User: The target is a PadR family transcriptional regulator from the Terrabacteria group, and the binder is a 92-residue minibinder. Where do they meet?

Target: MYEPQQWPHRHGACGCHGPGAGGRREGFIQPCLLLLLLEKPAHGYELLDRLGDFGLAEADPGGIYRNLKRLEEEGYIASTWETGGPGPARKEYRVTPEGEDLLHAWANALTQQKKNLERFLARYQGYFGAKGGEA

Starting binder: SEREEKYHRMAYKLYRLAEYLFERTLRLPGITEETIRRLLDHLDEGEYFFRNGIGEENDDAVQDLLDDMRDVLDDDDDKDAVDEAREEYDAL

Predicted complex (target, then binder):
């Protein structure tokens, strides 16, 4: 299947996602891949291990491969063939200027999501903290 | 030319074979990080042949790819698929 699957997501800041409710979805994989590749260009295998840093320890290698292909097809990352050593050619990915712009959009969306979560937790803590507080 | 077209179709088949085996092998219990790395290398090399073509200078690299694909597999039907691809390649 070479046609990109539905973009897992929406840059929306609507807060309709359930990122921590066992709903770890492909929608978080792409911004993590972009950030990791911006920090250091890499081969696909190297990214599998590094995604654990973002709570994606069980990310499917198939899903990572498909996300890398999609990002490249859409022009957000590019690859070069590593040819300086013995053995077969391997792809090294890097972020394009368009990919960096996409990452900035993701960062904005994630910042809004963080603010929404902080608001929720503050109200939760306020309600239960007030019960434990005194009068 | 017809010869160039045959090699282009073969390169595409190798790339598709690498993708097929990647998806099948990832589902096997007990897969190791080393095996995952080898499968990803097969994908890269298959794409390399597809994008850059297969020439006489690549024959050893194609045979090595087929050998390694076969080596990481446990399933006899998957090994047969690699053997069929090799037979097609050798007939070019």
């Amino acid at each position: 299947m070479y046609e990109p699957q539905q973009w897992p997501h929406r840059h929306g800041a609507c807060g309709c996602h359930g990122p921590g409710a066992g709903g770890r979805r492909e929608g978080f994989i792409q911004p993590c891949l972009l950030l990791l590749l911006l920090e250091k260009p890499a081969h696909g295998y190297e990214l599998l291990d590094r995604l654990g840093d973002f709570g994606l320890a069980e990310a499917d290698p198939g899903g990572i491969y498909r996300n890398l292909k999609r990002l490249e097809e859409e022009g957000y990352i590019a690859s070069t063939w590593e040819t300086g050593g013995p053995g077969p050619a391997r792809k090294e990915y890097r972020v394009t200027p368009e990919g960096e712009d996409l990452l900035h959009a993701w960062a904005n969306a994630l910042t809004q999501q963080k603010k929404n979560l902080e608001r929720f937790l503050a109200r939760y803590q306020g309600y239960f903290g007030a019960k434990g507080g005194e009068a | 030319s017809e010869r160039e077209e045959k090699y282009h179709r073969m390169a595409y088949k190798l790339y598709r074979l690498a993708e097929y085996l990647f998806e099948r092998t990832l589902r096997l219990p007990g897969i190791t990080e080393e095996t995952i790395r080898r499968l990803l290398d097969h994908l890269d090399e298959g794409e390399y042949f597809f994008r850059n073509g297969i020439g006489e200078e690549n024959d050893d690299a194609v045979q090595d790819l087929l050998d390694d694909m076969r080596d990481v597999l446990d399933d006899d039907d998957d090994k047969d698929a690699v053997d069929e691809a090799r037979e097609e390649y050798d007939a070019l």

Reply: The binder's first two helices face a helical patch around target Y45, P61 and Y65, along with strands and a loop carrying target W81 and P88 through K91. Every structure and binding outcome here comes from computation, not experiment.

User: Binder E45, in helix 2, rests against target P88. Following E45→M, how does binding compare with the start?

Reply: It is predicted to be comparable, so the starting design stays. Methionine touches target P88 and A89, but binder E19 loses its hydrogen bond to target Y65, perhaps offsetting the gain.

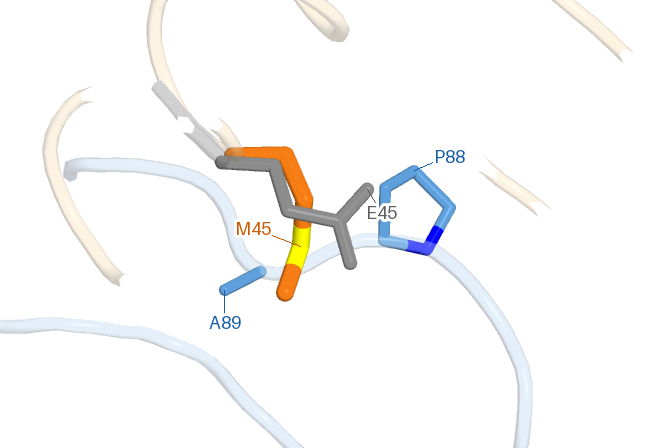
E45→M beside target P88 and A89, with the old side chain gray, the new one orange and target residues blue. Here and below, any dashes link polar atoms that lie close in one sampled model; the text follows the consensus of the predictions, so the two can differ.

User: In helix 1, binder F22 lies against target P61, G62 and Y65, while in helix 2, binder R51 grazes target W81. What's F22→A/R51→F likely to do to binding?

Reply: Likely diminish it. No reliable pose emerges. Removing the F22 ring plausibly costs nonpolar packing, though the two changes cannot be separated.

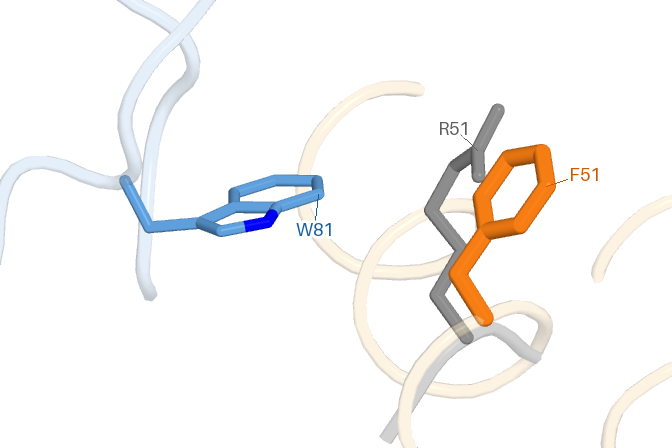
R51→F beside target W81.

User: Back to binder E45, next to target P88. Up, down or flat: how does E45→L affect binding?

Reply: Down, in the prediction, and the binder's placement is uncertain. Since methionine is tolerated, leucine's branched shape is a likelier cause than the lost charge.

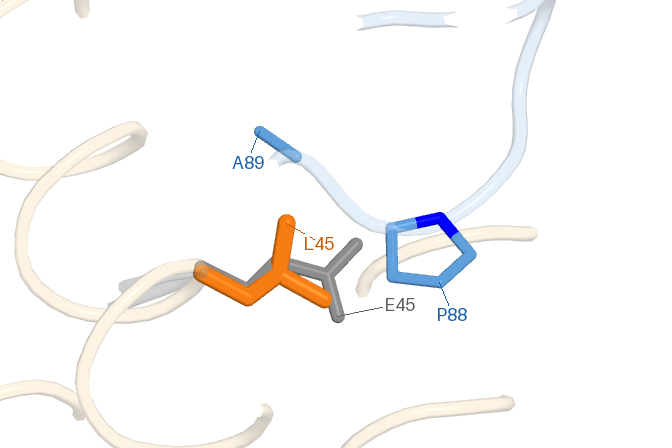
E45→L with target P88 and A89.

User: Binder R37, in helix 2, touches target Y45 and sits near the similarly charged target R90. Is R37→Y affinity-enhancing, reducing or neutral?

Reply: Affinity-reducing, as computed, with no dependable pose. Relieving charge repulsion is apparently not enough; a rigid ring may fit against target Y45 less well than flexible arginine.

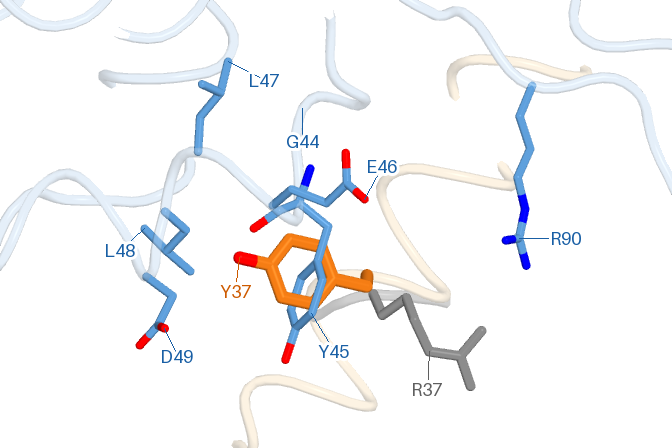
R37→Y among target residues including Y45, D49 and R90.

User: Binder E45 touches target P88, and binder Y48, a helical turn along, touches target W81 and A89. Does E45→Q/Y48→H weaken or strengthen binding?

Reply: It weakens predicted binding and leaves the contacts unresolved. The smaller, more polar histidine may cover target W81 poorly, but either change could be responsible.

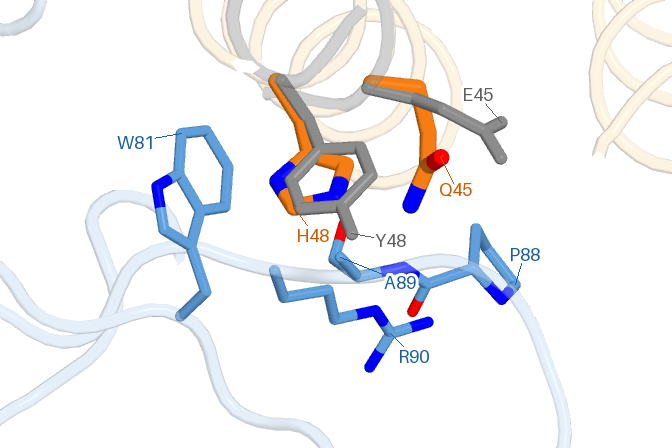
E45→Q/Y48→H with target W81, P88, A89 and R90.

User: Binder E47, in helix 2, touches target W81 and forms a salt bridge with target K91, though it lies near negatively charged target E72. Does E47→D make the binder stick better?

Reply: No, binding is expected to worsen. The pose is uncertain, but aspartate keeps the charge and is one carbon shorter, so reaching target K91 may be the problem.

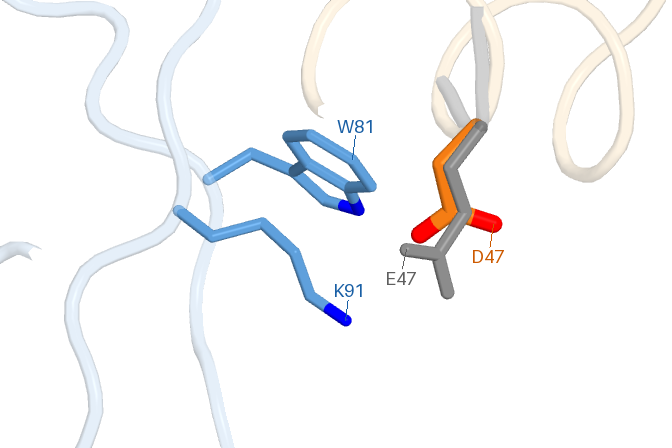
E47→D beside target W81 and K91.

User: Binder D44, in helix 2, sits against target R90 and K91 and hydrogen-bonds to the latter's backbone. How does D44→H compare with the best design so far?

Reply: It is predicted to bind worse, without a settled pose. A compact, negative side chain probably suits this positive stretch better than a bulkier, mostly neutral ring.

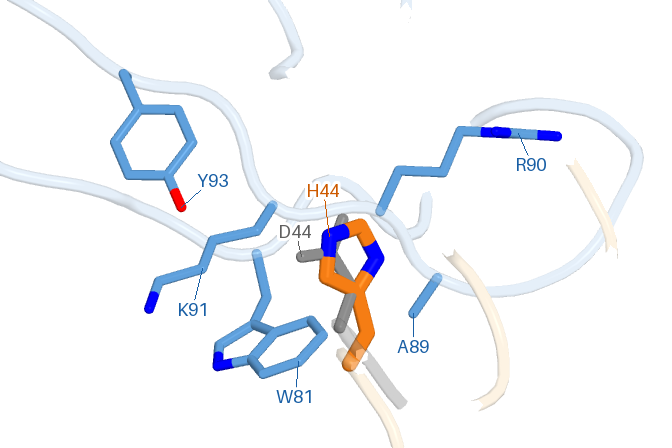
D44→H among target residues including R90 and K91.

User: Binder Y15, in helix 1, hydrogen-bonds to target Y65. What's Y15→L likely to do to binding?

Reply: Likely reduce it. The new contacts are unclear, but leucine has no hydroxyl to make that bond, which may explain the drop.

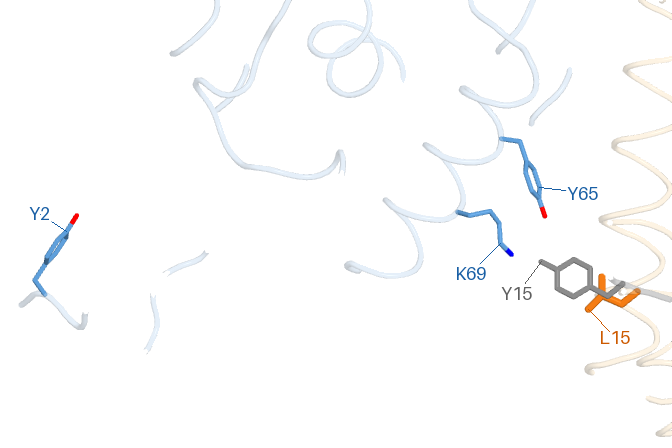
Y15→L with target Y2, Y65 and K69.

User: Binder Y15 and its helix 1 neighbor E19 both hydrogen-bond to target Y65. Up, down or flat for Y15→K/E19→T?

Reply: Down, by prediction, with no trustworthy placement. Both new residues can form hydrogen bonds, but their different lengths may misplace the polar groups. Neither can be blamed alone.

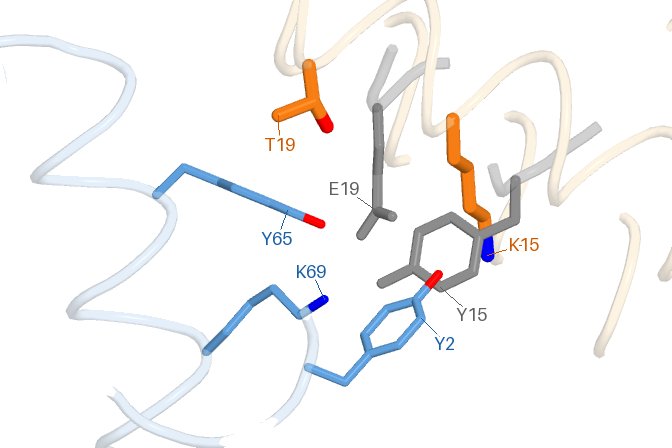
Y15→K/E19→T with target Y2, Y65 and K69.

User: Take binder E19 alone, with its bond to target Y65. How would you categorize the effect of E19→V on affinity?

Reply: As affinity-reducing in the model. No clear pose results; presumably short, nonpolar valine cannot replace glutamate's polar contact.

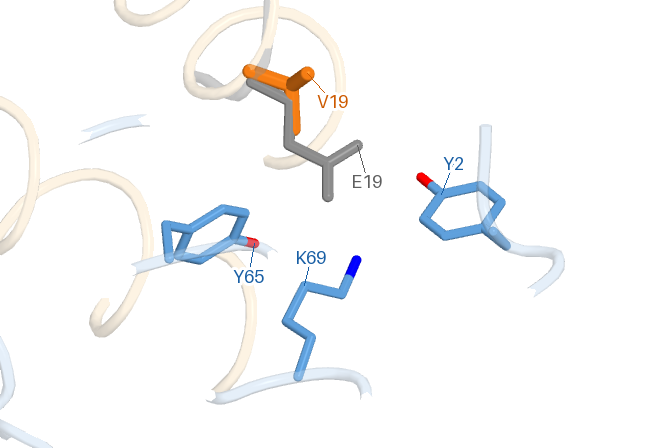
E19→V near target Y2, Y65 and K69.

User: Binder L26, in helix 1, leans on target P61, and binder E45 on target P88. Does L26→T/E45→Q weaken or strengthen binding?

Reply: It strengthens predicted binding, making this the best design so far, and both changes carry forward. Binder Q45 still touches target P88 and adds a hydrogen bond to the backbone of target A89, while binder T26 makes no consistent contact. An amide can donate a hydrogen bond where charged glutamate cannot, which may help, though neither change is tested alone.

Elsewhere, a like-charge pairing of binder E33 with target D49 disappears, another appears between binder R27 and target R66, and binder D41 loses its packing against target R90.

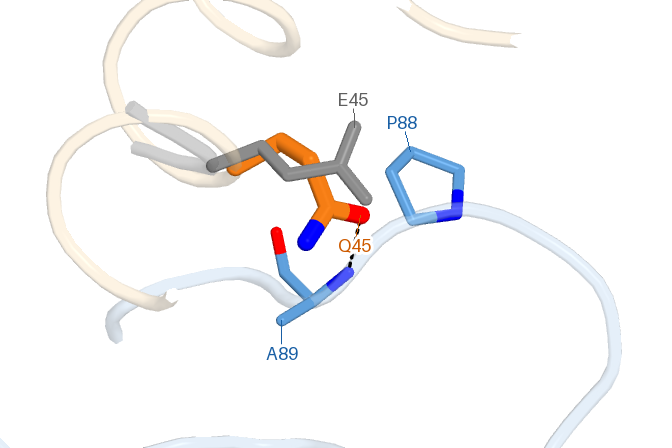
E45→Q beside target P88 and A89.

User: Binder F22 covers target P61, G62 and Y65 in this design too. Does F22→R make the binder stick better?

Reply: No, predicted binding is far worse, and no convincing pose remains. This largely nonpolar patch probably suits a flat ring much better than a flexible, charged chain.

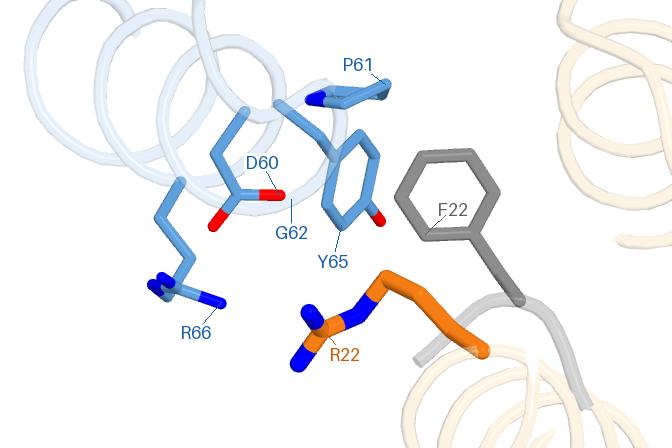
F22→R among target residues including P61, G62 and Y65.

User: Binder L43, in helix 2, touches target Y65. Following L43→I, how does the binder compare with the best design so far?

Reply: It is predicted to bind better, so I43 is kept. Isoleucine still touches target Y65, and binder E19 now nestles against that ring too, although binder E33 is again near target D49. Branching closer to the backbone may subtly improve the fit around the tyrosine.

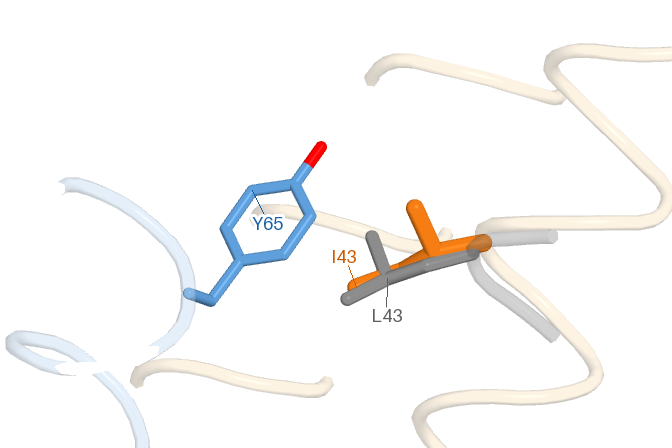
L43→I beside target Y65.

User: Binder A18, in helix 1, has no regular contact with the target. What's A18→Y likely to do to binding?

Reply: Likely diminish it sharply. The pose is unresolved, and target contacts don't explain the loss. A large ring might disturb the binder's own helix packing.

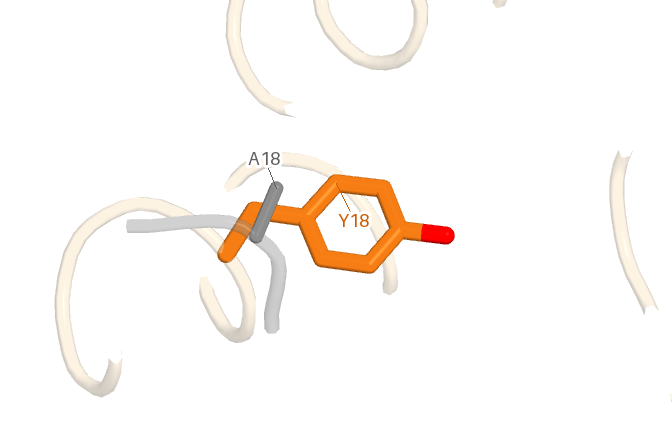
A18→Y, with no target residue close enough to draw.

User: Binder Y48 now lies against target W81, T83 and A89. Up, down or flat for Y48→V?

Reply: Far down, as computed. The binder cannot be placed reliably, and valine is probably too small to span those residues as a ring does.

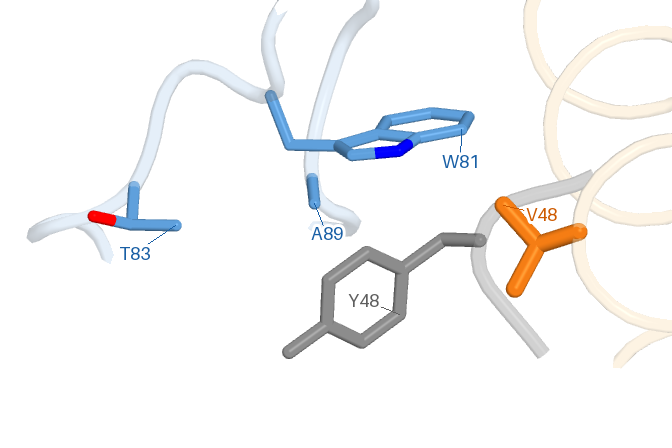
Y48→V with target W81, T83 and A89.

User: Binder L40, in helix 2, touches target Y45. Is L40→W affinity-enhancing, reducing or neutral?

Reply: Strongly affinity-enhancing in the prediction, so W40 joins the best design so far. Tryptophan reaches target G44, Y45, L48, Y65 and L68, and binder R37 no longer sits close to target R90. The broad indole ring seems to fill a hydrophobic pocket that leucine only borders.

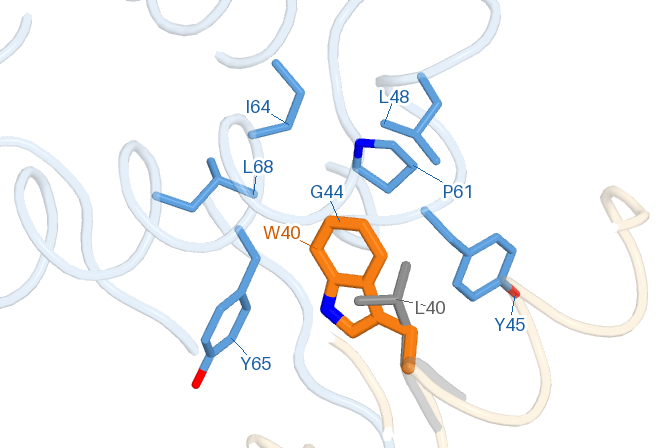
L40→W among target G44, Y45, L48, Y65 and L68.

User: With binder W40 spanning those target residues, does W40→S weaken or strengthen binding?

Reply: It greatly weakens modeled binding, so tryptophan stays. Serine touches only target Y45, binder I36 loses contact with target P61, and binder R37 is back near target R90. The small polar side chain presumably leaves the pocket unfilled.

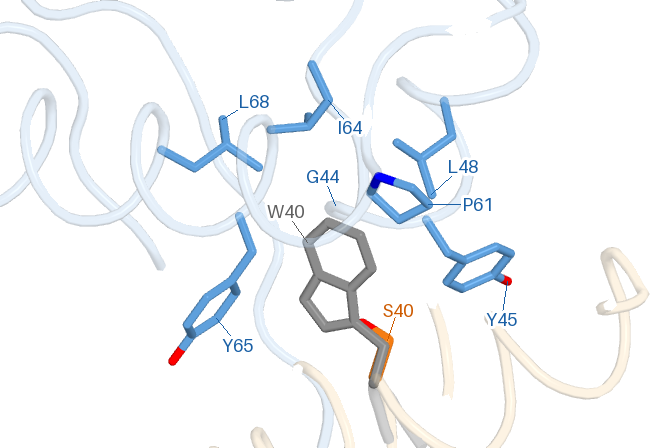
W40→S among target G44, Y45, L48, Y65 and L68.

User: Binder Y48 still rests on target W81, T83 and A89. Does Y48→F make the binder stick better?

Reply: No, predicted binding stays roughly where it is, and tyrosine is retained. Phenylalanine touches the same residues. Together with the valine result, this suggests that the ring matters and the hydroxyl adds little.

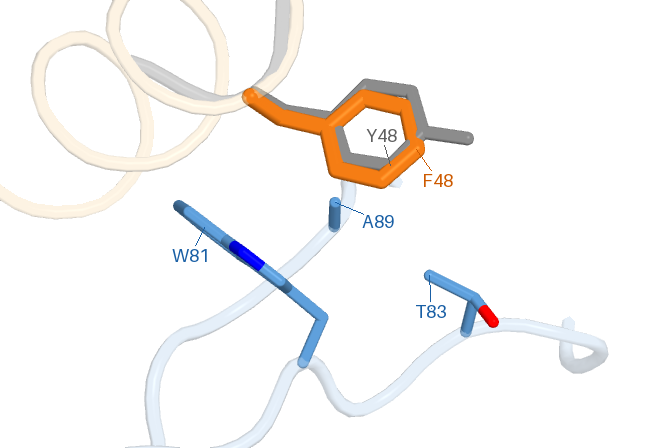
Y48→F with target W81, T83 and A89.

User: Which design is best overall?

Reply: The one carrying L26→T/L40→W/L43→I/E45→Q. It is predicted to bind far better than the start, with a confidently modeled interface.

Its sequence: SEREEKYHRMAYKLYRLAEYLFERTTRLPGITEETIRRLWDHIDQGEYFFRNGIGEENDDAVQDLLDDMRDVLDDDDDKDAVDEAREEYDAL

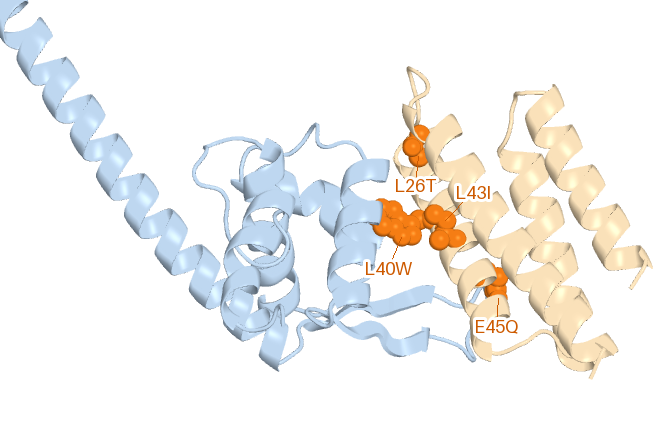
The whole final complex, with the target pale blue, the binder pale orange and side chains that differ from the start as orange spheres.

User: What does this target want from a binder?

Reply: The predictions favor three aromatic anchors on the binder: tryptophan at 40 between target Y45, L48, Y65 and L68; phenylalanine at 22 over target P61, G62 and Y65; and tyrosine or phenylalanine at 48 against target W81. Beside target Y65, they prefer isoleucine to leucine at binder position 43.

Around these anchors, they favor polar side chains of suitable reach: binder E19 toward target Y65 and K69, and binder D44 and E47 toward target K91. Binder Q45, bonded to the target's loop backbone, is favored together with T26, which touches target P61 in the final model. Binder E23 and D41 form salt bridges with target R66 and R90 respectively, though neither is varied.

On the binder, the predictions argue against shrinking the anchors, putting arginine at 22, crowding position 18, shortening E47 or placing leucine at 45. They also disfavor the replacements tried for Y15, E19, R37 and D44, although Y15 makes no steady target contact in the final model.